The target is the ribosome maturation factor RimM from a Marinimicrobia bacterium, possibly a single domain of it: MNNKDKDSSRSLIYIGEIIKPHGIKGYLKFFLYNESSDALFENKVVYLENKGHRLELEIENINFISSIPLIKFIDIGSREEASKYRKFKIALSESDFKKNDNELYLFDFINCDFYFDEDYIGLVKNVVTFSGNDLLLIESSEGKEHYIPVNKKLIKFFDIEDRKLVMNKIEGLLDIC

The starting design is a 63-residue minibinder: QSFYFLPKEAYENLMKLQRLLIELSDDDEDESEELKRLEKEFLEEKKKFEERVNKFMAALESQ

Modelled complex:
């Protein structure tokens, strides 16, 4: 599901899934494909989608305090209403991830050839964020997939037109291939 | 150093464990001994994965 839609009007990024109700006031337990995401916060509008049904909902409250995250949407106020959203996918518009002057747009790295200096390592298949670290999923020439951390200061060169992402090679790191 | 080699399966197993924890939970989340065991296992595996990532990042900063 990390492939972008080719529809010219709108592309969605699926970031998680509604699992089940919590309590009686409309809270929902949910799962994120990335452990953390700065993209979910109070008053944020997100998409919920299941089997071709898509709706926009505004977040009233979101809680990551425990190992079981909770979300409350403004117009969902009861357990009965909340139960209707089991298995709905949580999505954001691709434009919600548009780059700015000060942060990387990680989704631009997907489908880039990845290098440590001059050494080709593999194809970037996906990106995730985990415990405050961004990770690239790299497919090696042998077809094995590994996560490699990335951040802005590690990047030596990035060219989206040529789909080339280069990081500085670190002495002592083992060959990935 | 193998610090930066995190097989895809390691991350996927961690995410599967969290999903299972959420699926099995109820409104009284500390009721079941099974649920407590699963949460402990999740937190331990999460810490292991974090330590591997952090060791890789520390190696970068020592450059």
């Amino acid at each position: 599901m990390n492939n972008k839609d080719k529809d010219s009007s709108r592309s969605l990024i699926y970031i998680g899934e509604i699992i089940k109700p919590h309590g009686i006031k409309g809270y929902l337990k949910f799962f994120l494909y990335n452990e953390s995401s700065d993209a979910l916060f109070e008053n944020k509008v997100v998409y919920l989608e299941n089997k071709g049904h898509r709706l926009e909902l505004e977040i009233e409250n979101i809680n990551f305090i425990s190992s079981i995250p909770l979300i409350k949407f403004i117009d969902i106020g009861s357990r009965e209403e909340a139960s209707k959203y089991r298995k709905f996918k949580i999505a954001l518009s691709e434009s919600d991830f548009k780059k700015n002057d000060n942060e990387l747009y990680l989704f631009d790295f997907i489908n880039c050839d990845f290098y440590f200096d001059e050494d080709y390592i593999g194809l970037v298949k996906n990106v995730v964020t985990f415990s405050g670290n961004d990770l690239l999923l790299i497919e090696s020439s042998e077809g094995k997939e590994h996560y490699i951390p990335v951040n802005k200061k590690l990047i030596k060169f990035f060219d989206i037109e040529d789909r080339k992402l280069v990081m500085n090679k670190i002495e002592g790191l083992l060959d990935i291939c | 150093q193998s610090f930066y080699f995190l097989p895809k399966e390691a991350y996927e197993n961690l995410m599967k464990l969290q999903r299972l924890l959420i699926e099995l939970s109820d409104d009284d989340e500390d009721e079941s001994e099974e649920l407590k065991r699963l949460e402990k296992e999740f937190l331990e595996e999460k810490k292991k994965f974090e330590e591997r990532v952090n060791k890789f990042m520390a190696a970068l900063e020592s450059q």

The binder's first helix lies across target Ile19, Phe31, Ile68 and Tyr147, and its second runs past Glu35, Phe130, Pro149 and Ile170. Substitutions are always in the binder, and the partners they touch are the target's. All structures and outcomes here are computed, and none is measured.

## Trial 1

What happens with Gln1 to Trp and Pro7 to Lys? Gln1 has no steady partner, and Pro7 only grazes target residues 145 to 147.

The modelled interface holds level, so the starting design remains the running best. Trp1 meets Leu174 and Lys7 meets His146, but binder Tyr4 leaves Leu173, perhaps offsetting the gains.

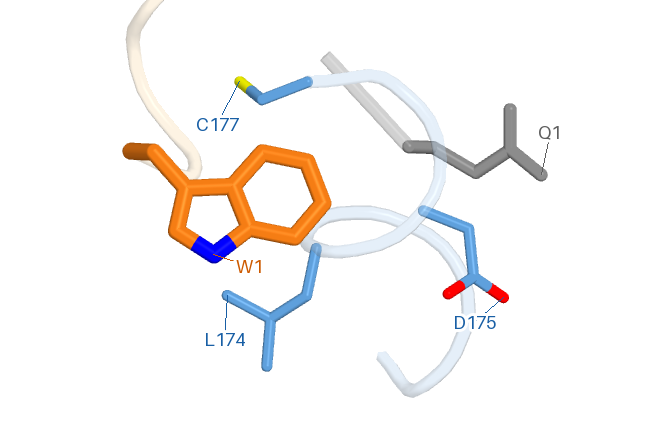
Gln1 to Trp near target Leu174, with the old side chain gray, the new one orange and target residues blue. The close-ups each come from a single predicted structure, whose polar contacts are dashed; the text counts only contacts that most of the models share.

## Trial 2

How do Ile22 to Thr and Phe42 to Tyr fare? Ile22 nestles among Ile19, Lys29, Phe31 and Ile68, while Phe42 rests on Ser67.

The modelled interface deteriorates. Tyr42 adds a hydrogen bond to Glu35, but Thr22 retains only Ile19. Smaller, more polar threonine probably fills this largely hydrophobic patch poorly.

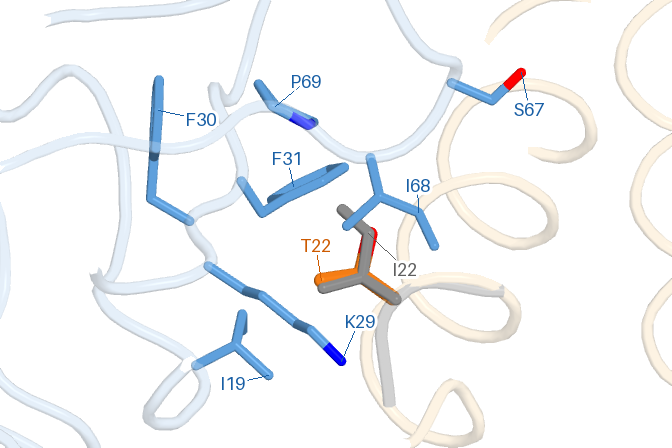
Ile22 to Thr among target Ile19, Lys29, Phe31 and Ile68.

## Trial 3

What follows from Lys8 to Asp and Met15 to Phe? Lys8 lies against Leu137 and Tyr147 and forms a salt bridge and backbone hydrogen bond with Glu145. Met15 touches Phe31.

The modelled interface deteriorates sharply, leaving no reliable binding pose. Aspartate may repel Glu145, though the bulkier Phe15 could also contribute.

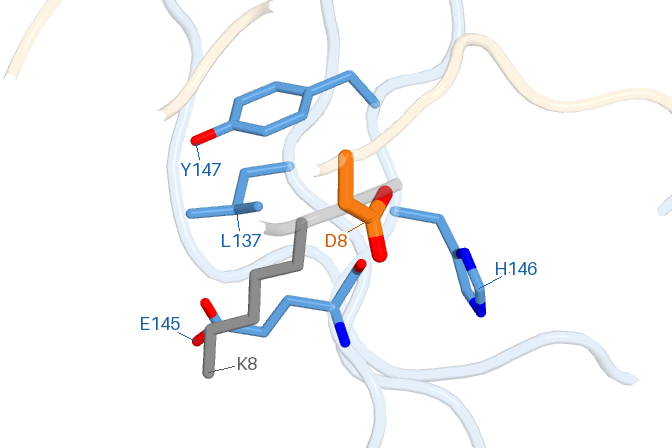
Lys8 to Asp near target Leu137, Glu145 and Tyr147.

## Trial 4

What about Met15 to Gln with Lys46 to Arg? Met15 leans on Phe31, and Lys46 forms a salt bridge with Glu35.

The modelled interface improves, and this becomes the running best. Gln15 keeps Phe31 and hydrogen-bonds to the backbone of Tyr33, while Arg46 keeps the salt bridge and reaches Phe130. Each adds a contact without giving one up, so either could explain the gain.

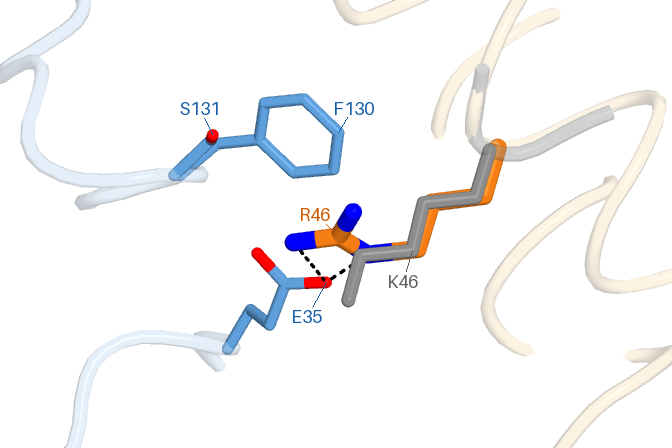
Lys46 to Arg beside target Glu35 and Phe130.

## Trial 5

What do Leu14 to Asn and Ile22 to Leu do? Leu14 sits against Phe130, and Ile22 in the patch around Phe31.

A steep deterioration of the modelled interface follows. Asn14 scarcely reaches Phe130, and Leu22 loses Lys29, as threonine did. Both hydrophobic cover at 14 and isoleucine's shape at 22 may matter.

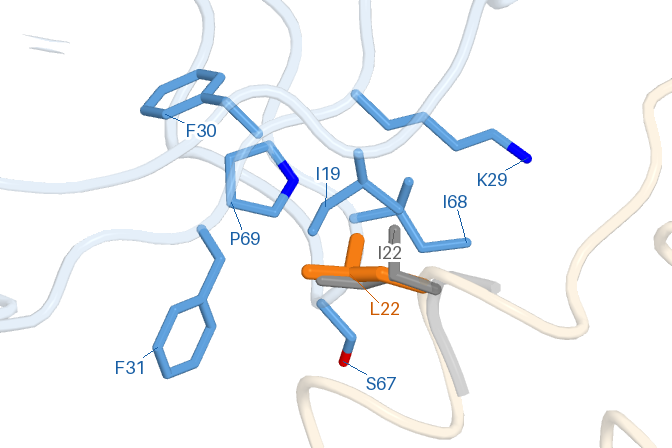
Ile22 to Leu among target Ile19, Lys29, Phe31 and Ile68.

## Trial 6

How does the design respond to Phe3 to Pro and Leu60 to Met? Phe3 has no consistent partner, while Leu60 touches Phe116, Pro149, Leu154, Met167 and Ile170.

The modelled interface is essentially unchanged, and the running best stays. Pro3 finds no steady partner either. Met60 keeps Leu154, Met167 and Ile170, apparently an adequate hydrophobic fit.

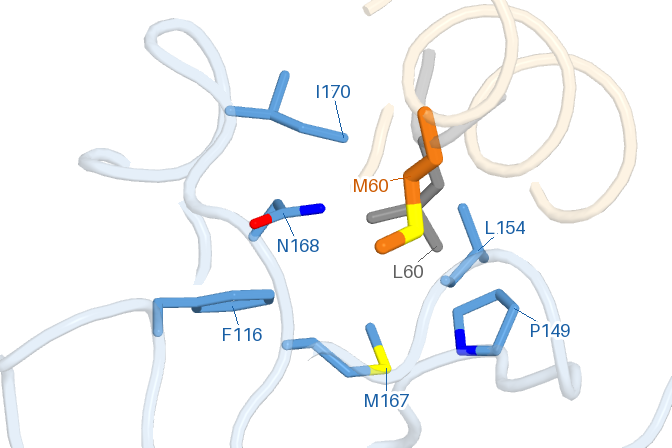
Leu60 to Met near target Leu154, Met167 and Ile170.

## Trial 7

What comes of Pro7 to Ile and Phe49 to Glu? Pro7 skims the strand around His146, and Phe49 covers Phe130 and Leu135.

The modelled interface deteriorates badly. Ile7 touches Leu135, Glu49 keeps only Phe130, and binder Leu6 loses its backbone bond to Tyr147. Charge on a hydrophobic surface is a likely cost, though Ile7 may disturb the neighbouring backbone.

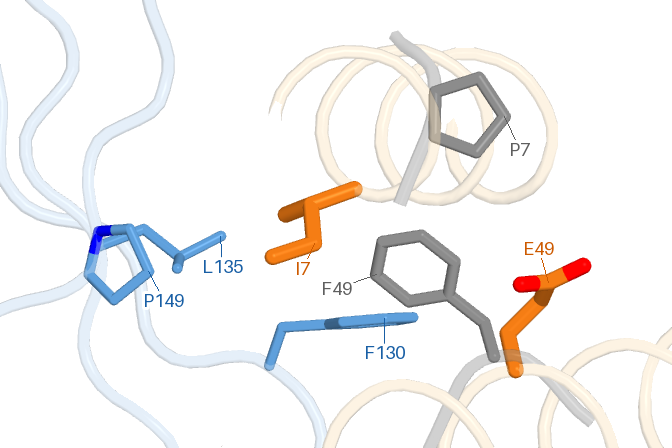
Phe49 to Glu and Pro7 to Ile, with target Phe130, Leu135 and Pro149.

## Trial 8

What results from Lys8 to Phe and Arg46 to Leu? The old residues form salt bridges with Glu145 and Glu35, respectively.

Here the modelled interface deteriorates severely. Phe8 lies against Leu137, Glu145 and Tyr147, and Leu46 against Phe130, but both salt bridges vanish, as does the backbone bond to Glu145. Nonpolar contact seems a poor replacement for charge pairing here.

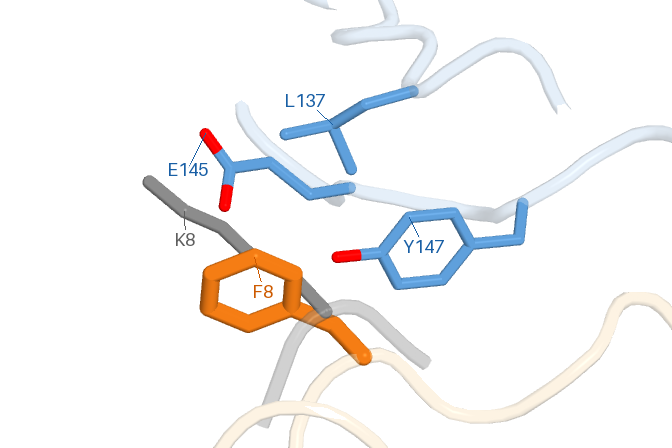
Lys8 to Phe beside target Leu137, Glu145 and Tyr147.

## Trial 9

Where do Ala59 to Leu and Leu60 to Met lead? Ala59 just brushes Ile170, and Leu60 contacts the hydrophobic surface around Leu154.

The modelled interface improves, and both substitutions join the running best. Leu59 reaches Ile170, Gly172, Leu173 and Ile176, Met60 holds Leu154 and Ile170, and binder residues 3 to 5 gain contacts. Since Met60 made little difference in trial 6, Leu59's added hydrophobic packing is the likelier cause.

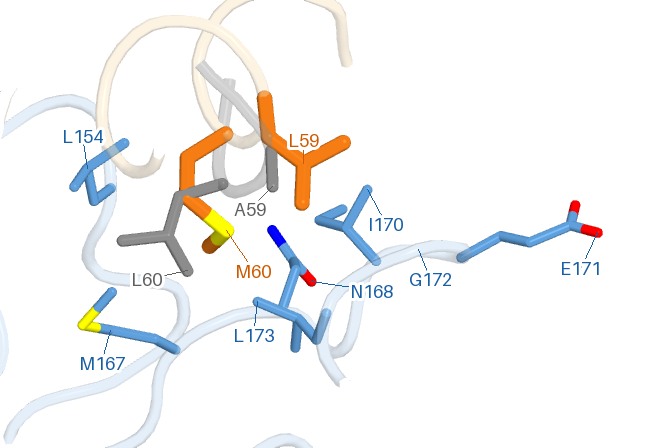
Ala59 to Leu and Leu60 to Met near target Leu154, Ile170 and Leu173.

## Trial 10

What is the effect of Leu6 to Ala and Glu12 to Asp? Leu6 meets Tyr147 through both packing and a backbone hydrogen bond. Glu12 has no steady partner.

The modelled interface deteriorates greatly. Ala6 keeps only the backbone bond, Asp12 grazes Tyr147, and binder Phe3 and Tyr4 lose contacts. Leucine's bulk may help anchor this end of the binder.

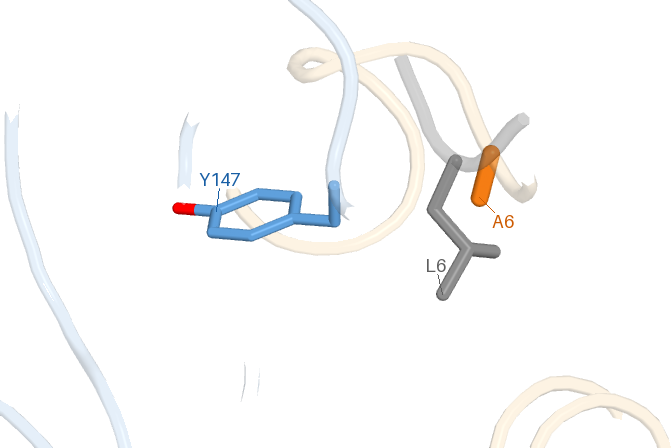
Leu6 to Ala beside target Tyr147.

## Trial 11

How do Tyr11 to His and Glu39 to Leu play out? Tyr11 touches Phe130 and Tyr147 and hydrogen-bonds to the Tyr33 backbone. Glu39 hydrogen-bonds to Ser67.

The result is a large deterioration of the modelled interface. His11 bonds to Tyr147 but loses Tyr33 and Phe130, probably for lack of reach. Leu39, with no polar tip, hardly meets Ser67.

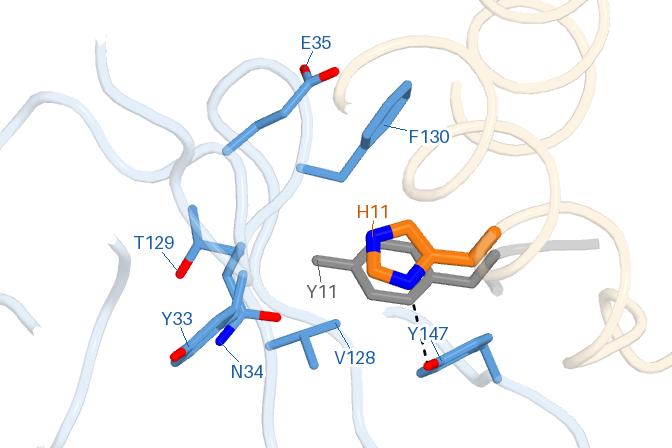
Tyr11 to His among target Tyr33, Phe130 and Tyr147.

## Trial 12

What changes with Asp26 to Gly and Phe42 to Tyr? Asp26 lightly touches Lys29, and Phe42 rests on Ser67.

The modelled interface deteriorates, although Gly26 bonds to Lys29 through its backbone and Tyr42 keeps Ser67. These local contacts do not explain the result.

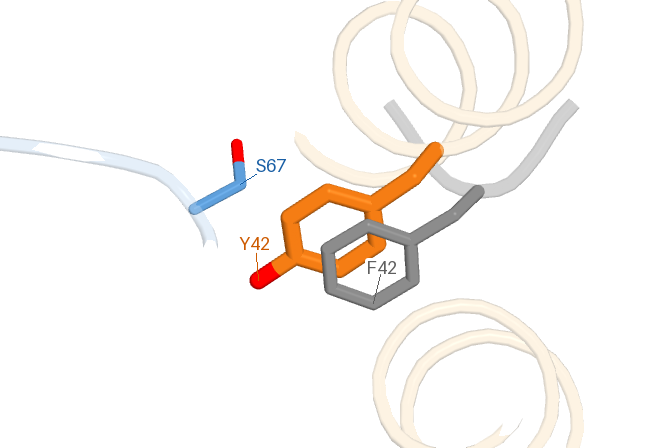
Phe42 to Tyr beside target Ser67.

## Trial 13

And if Asp26 to Gly comes with Glu61 to Asn? Asp26 brushes Lys29, and Glu61 brushes Asn151 and Leu154.

The modelled interface deteriorates markedly. The pose shifts, with Gly26 only grazing Lys29 and Asn61 only grazing Leu154. Glycine may loosen the loop between the helices, but the cause is uncertain.

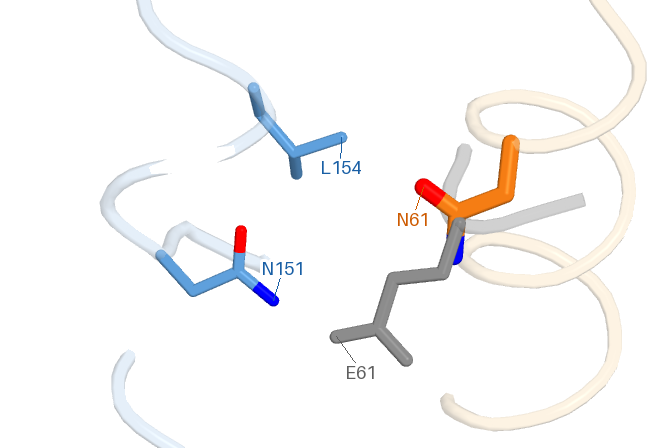
Glu61 to Asn near target Asn151 and Leu154.

## Trial 14

What do Glu9 to Gln and Phe42 to Asp bring? Glu9 is in marginal contact with Glu145, and Phe42 lies on Ser67.

The modelled interface deteriorates steeply. Neither new residue has a steady partner. With both tyrosine trials also falling short, position 42 may prefer a wholly nonpolar ring, though no trial changes it alone.

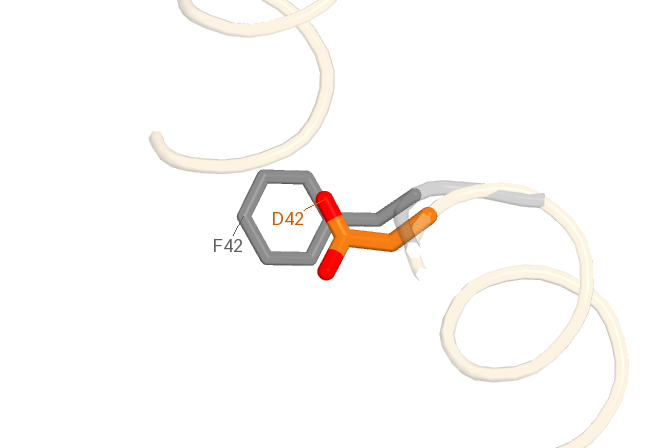
Phe42 to Asp, with no target residue near enough to draw.

## Trial 15

What happens with Asp27 to Glu and Leu59 to Ala? Asp27 touches His22, bonds to the Gly23 backbone and forms salt bridges with Lys29 and Arg79. Leu59 covers the patch around Leu173.

The modelled interface suffers a major deterioration. Glu27 loses the Lys29 bridge, and Ala59 retains only Leu173. This fits the suspected value of Leu59, though the longer acid may also cost something.

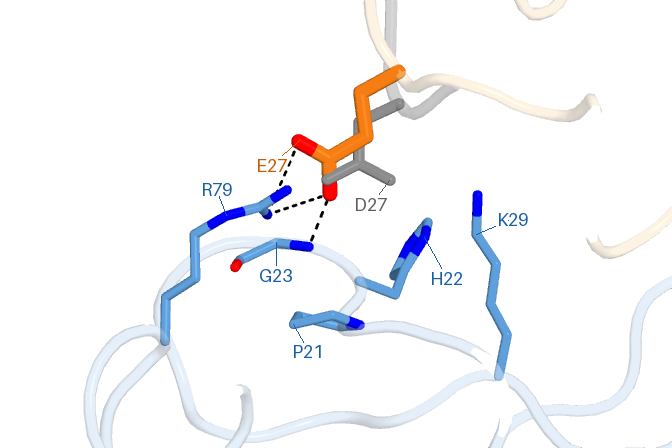
Asp27 to Glu among target His22, Gly23, Lys29 and Arg79.

## Trial 16

How do Gln15 to Lys and Glu50 to Lys fare? Gln15 touches Phe31 and bonds to the Tyr33 backbone. Glu50 touches Phe130 and hydrogen-bonds to Ser131.

The modelled interface deteriorates. Lys15 lies against Phe31 and Tyr33 and bonds to the Leu32 backbone instead. Lys50 still packs but loses the Ser131 bond, perhaps because its side chain cannot accept one.

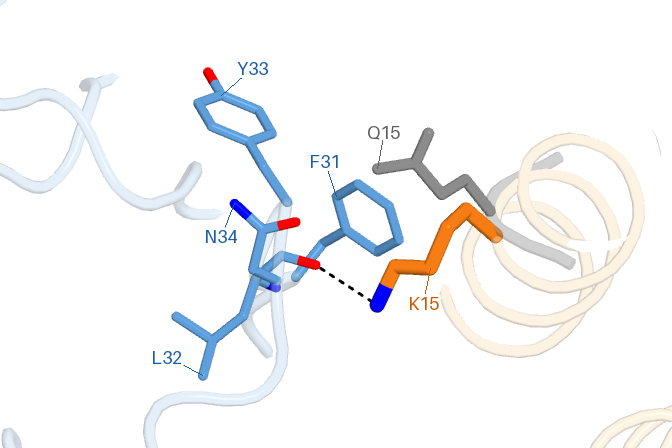
Gln15 to Lys beside target Phe31, Leu32 and Tyr33.

## Trial 17

What follows from Leu21 to Phe and Arg46 to Tyr? Leu21 sits on Ile68, while Arg46 pairs with Glu35 and touches Phe130.

The modelled interface deteriorates sharply. Phe21 hardly reaches Ile68. Tyr46 keeps Phe130 and bonds to Ser131 but, like leucine earlier, forfeits the salt bridge, again suggesting a need for positive charge.

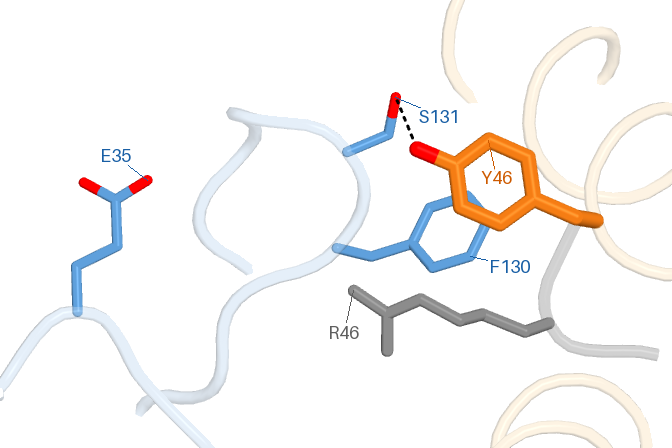
Arg46 to Tyr near target Glu35, Phe130 and Ser131.

## The design and its target

The overall best comes from trial 9 and carries Met15 to Gln, Lys46 to Arg, Ala59 to Leu and Leu60 to Met. Its modelled interface is confidently predicted and improves greatly on the start: QSFYFLPKEAYENLQKLQRLLIELSDDDEDESEELKRLEKEFLEERKKFEERVNKFMALMESQ

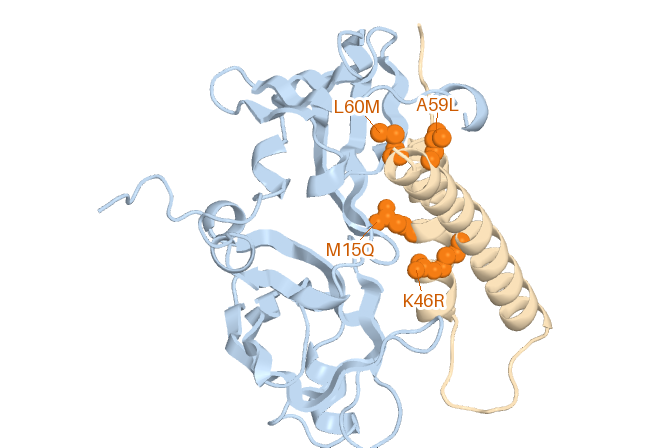
The final complex, with the target pale blue, the binder pale orange and substituted side chains as orange spheres.

Because substitutions come in pairs, preferences at single positions are inferences. The predictions favor hydrophobic binder residues on the target's nonpolar patches: Leu6 on Tyr147, Leu14 and Phe49 on Phe130, Leu21 and Ile22 around Ile68, and Leu59 with leucine or methionine at 60 around Ile170. They also favor keeping Phe42 against Ser67.

Among polar contacts, they favor binder Lys8 opposite Glu145, Arg46 opposite Glu35, and Asp27 opposite Lys29 and Arg79. Binder Tyr11 and Gln15 supply hydrogen bonds to the Tyr33 backbone, and Glu39 and Glu50 to Ser67 and Ser131. The predictions weigh against removing those charges or bonds, shrinking or reshaping the hydrophobic anchors, making them polar, and placing glycine at binder position 26.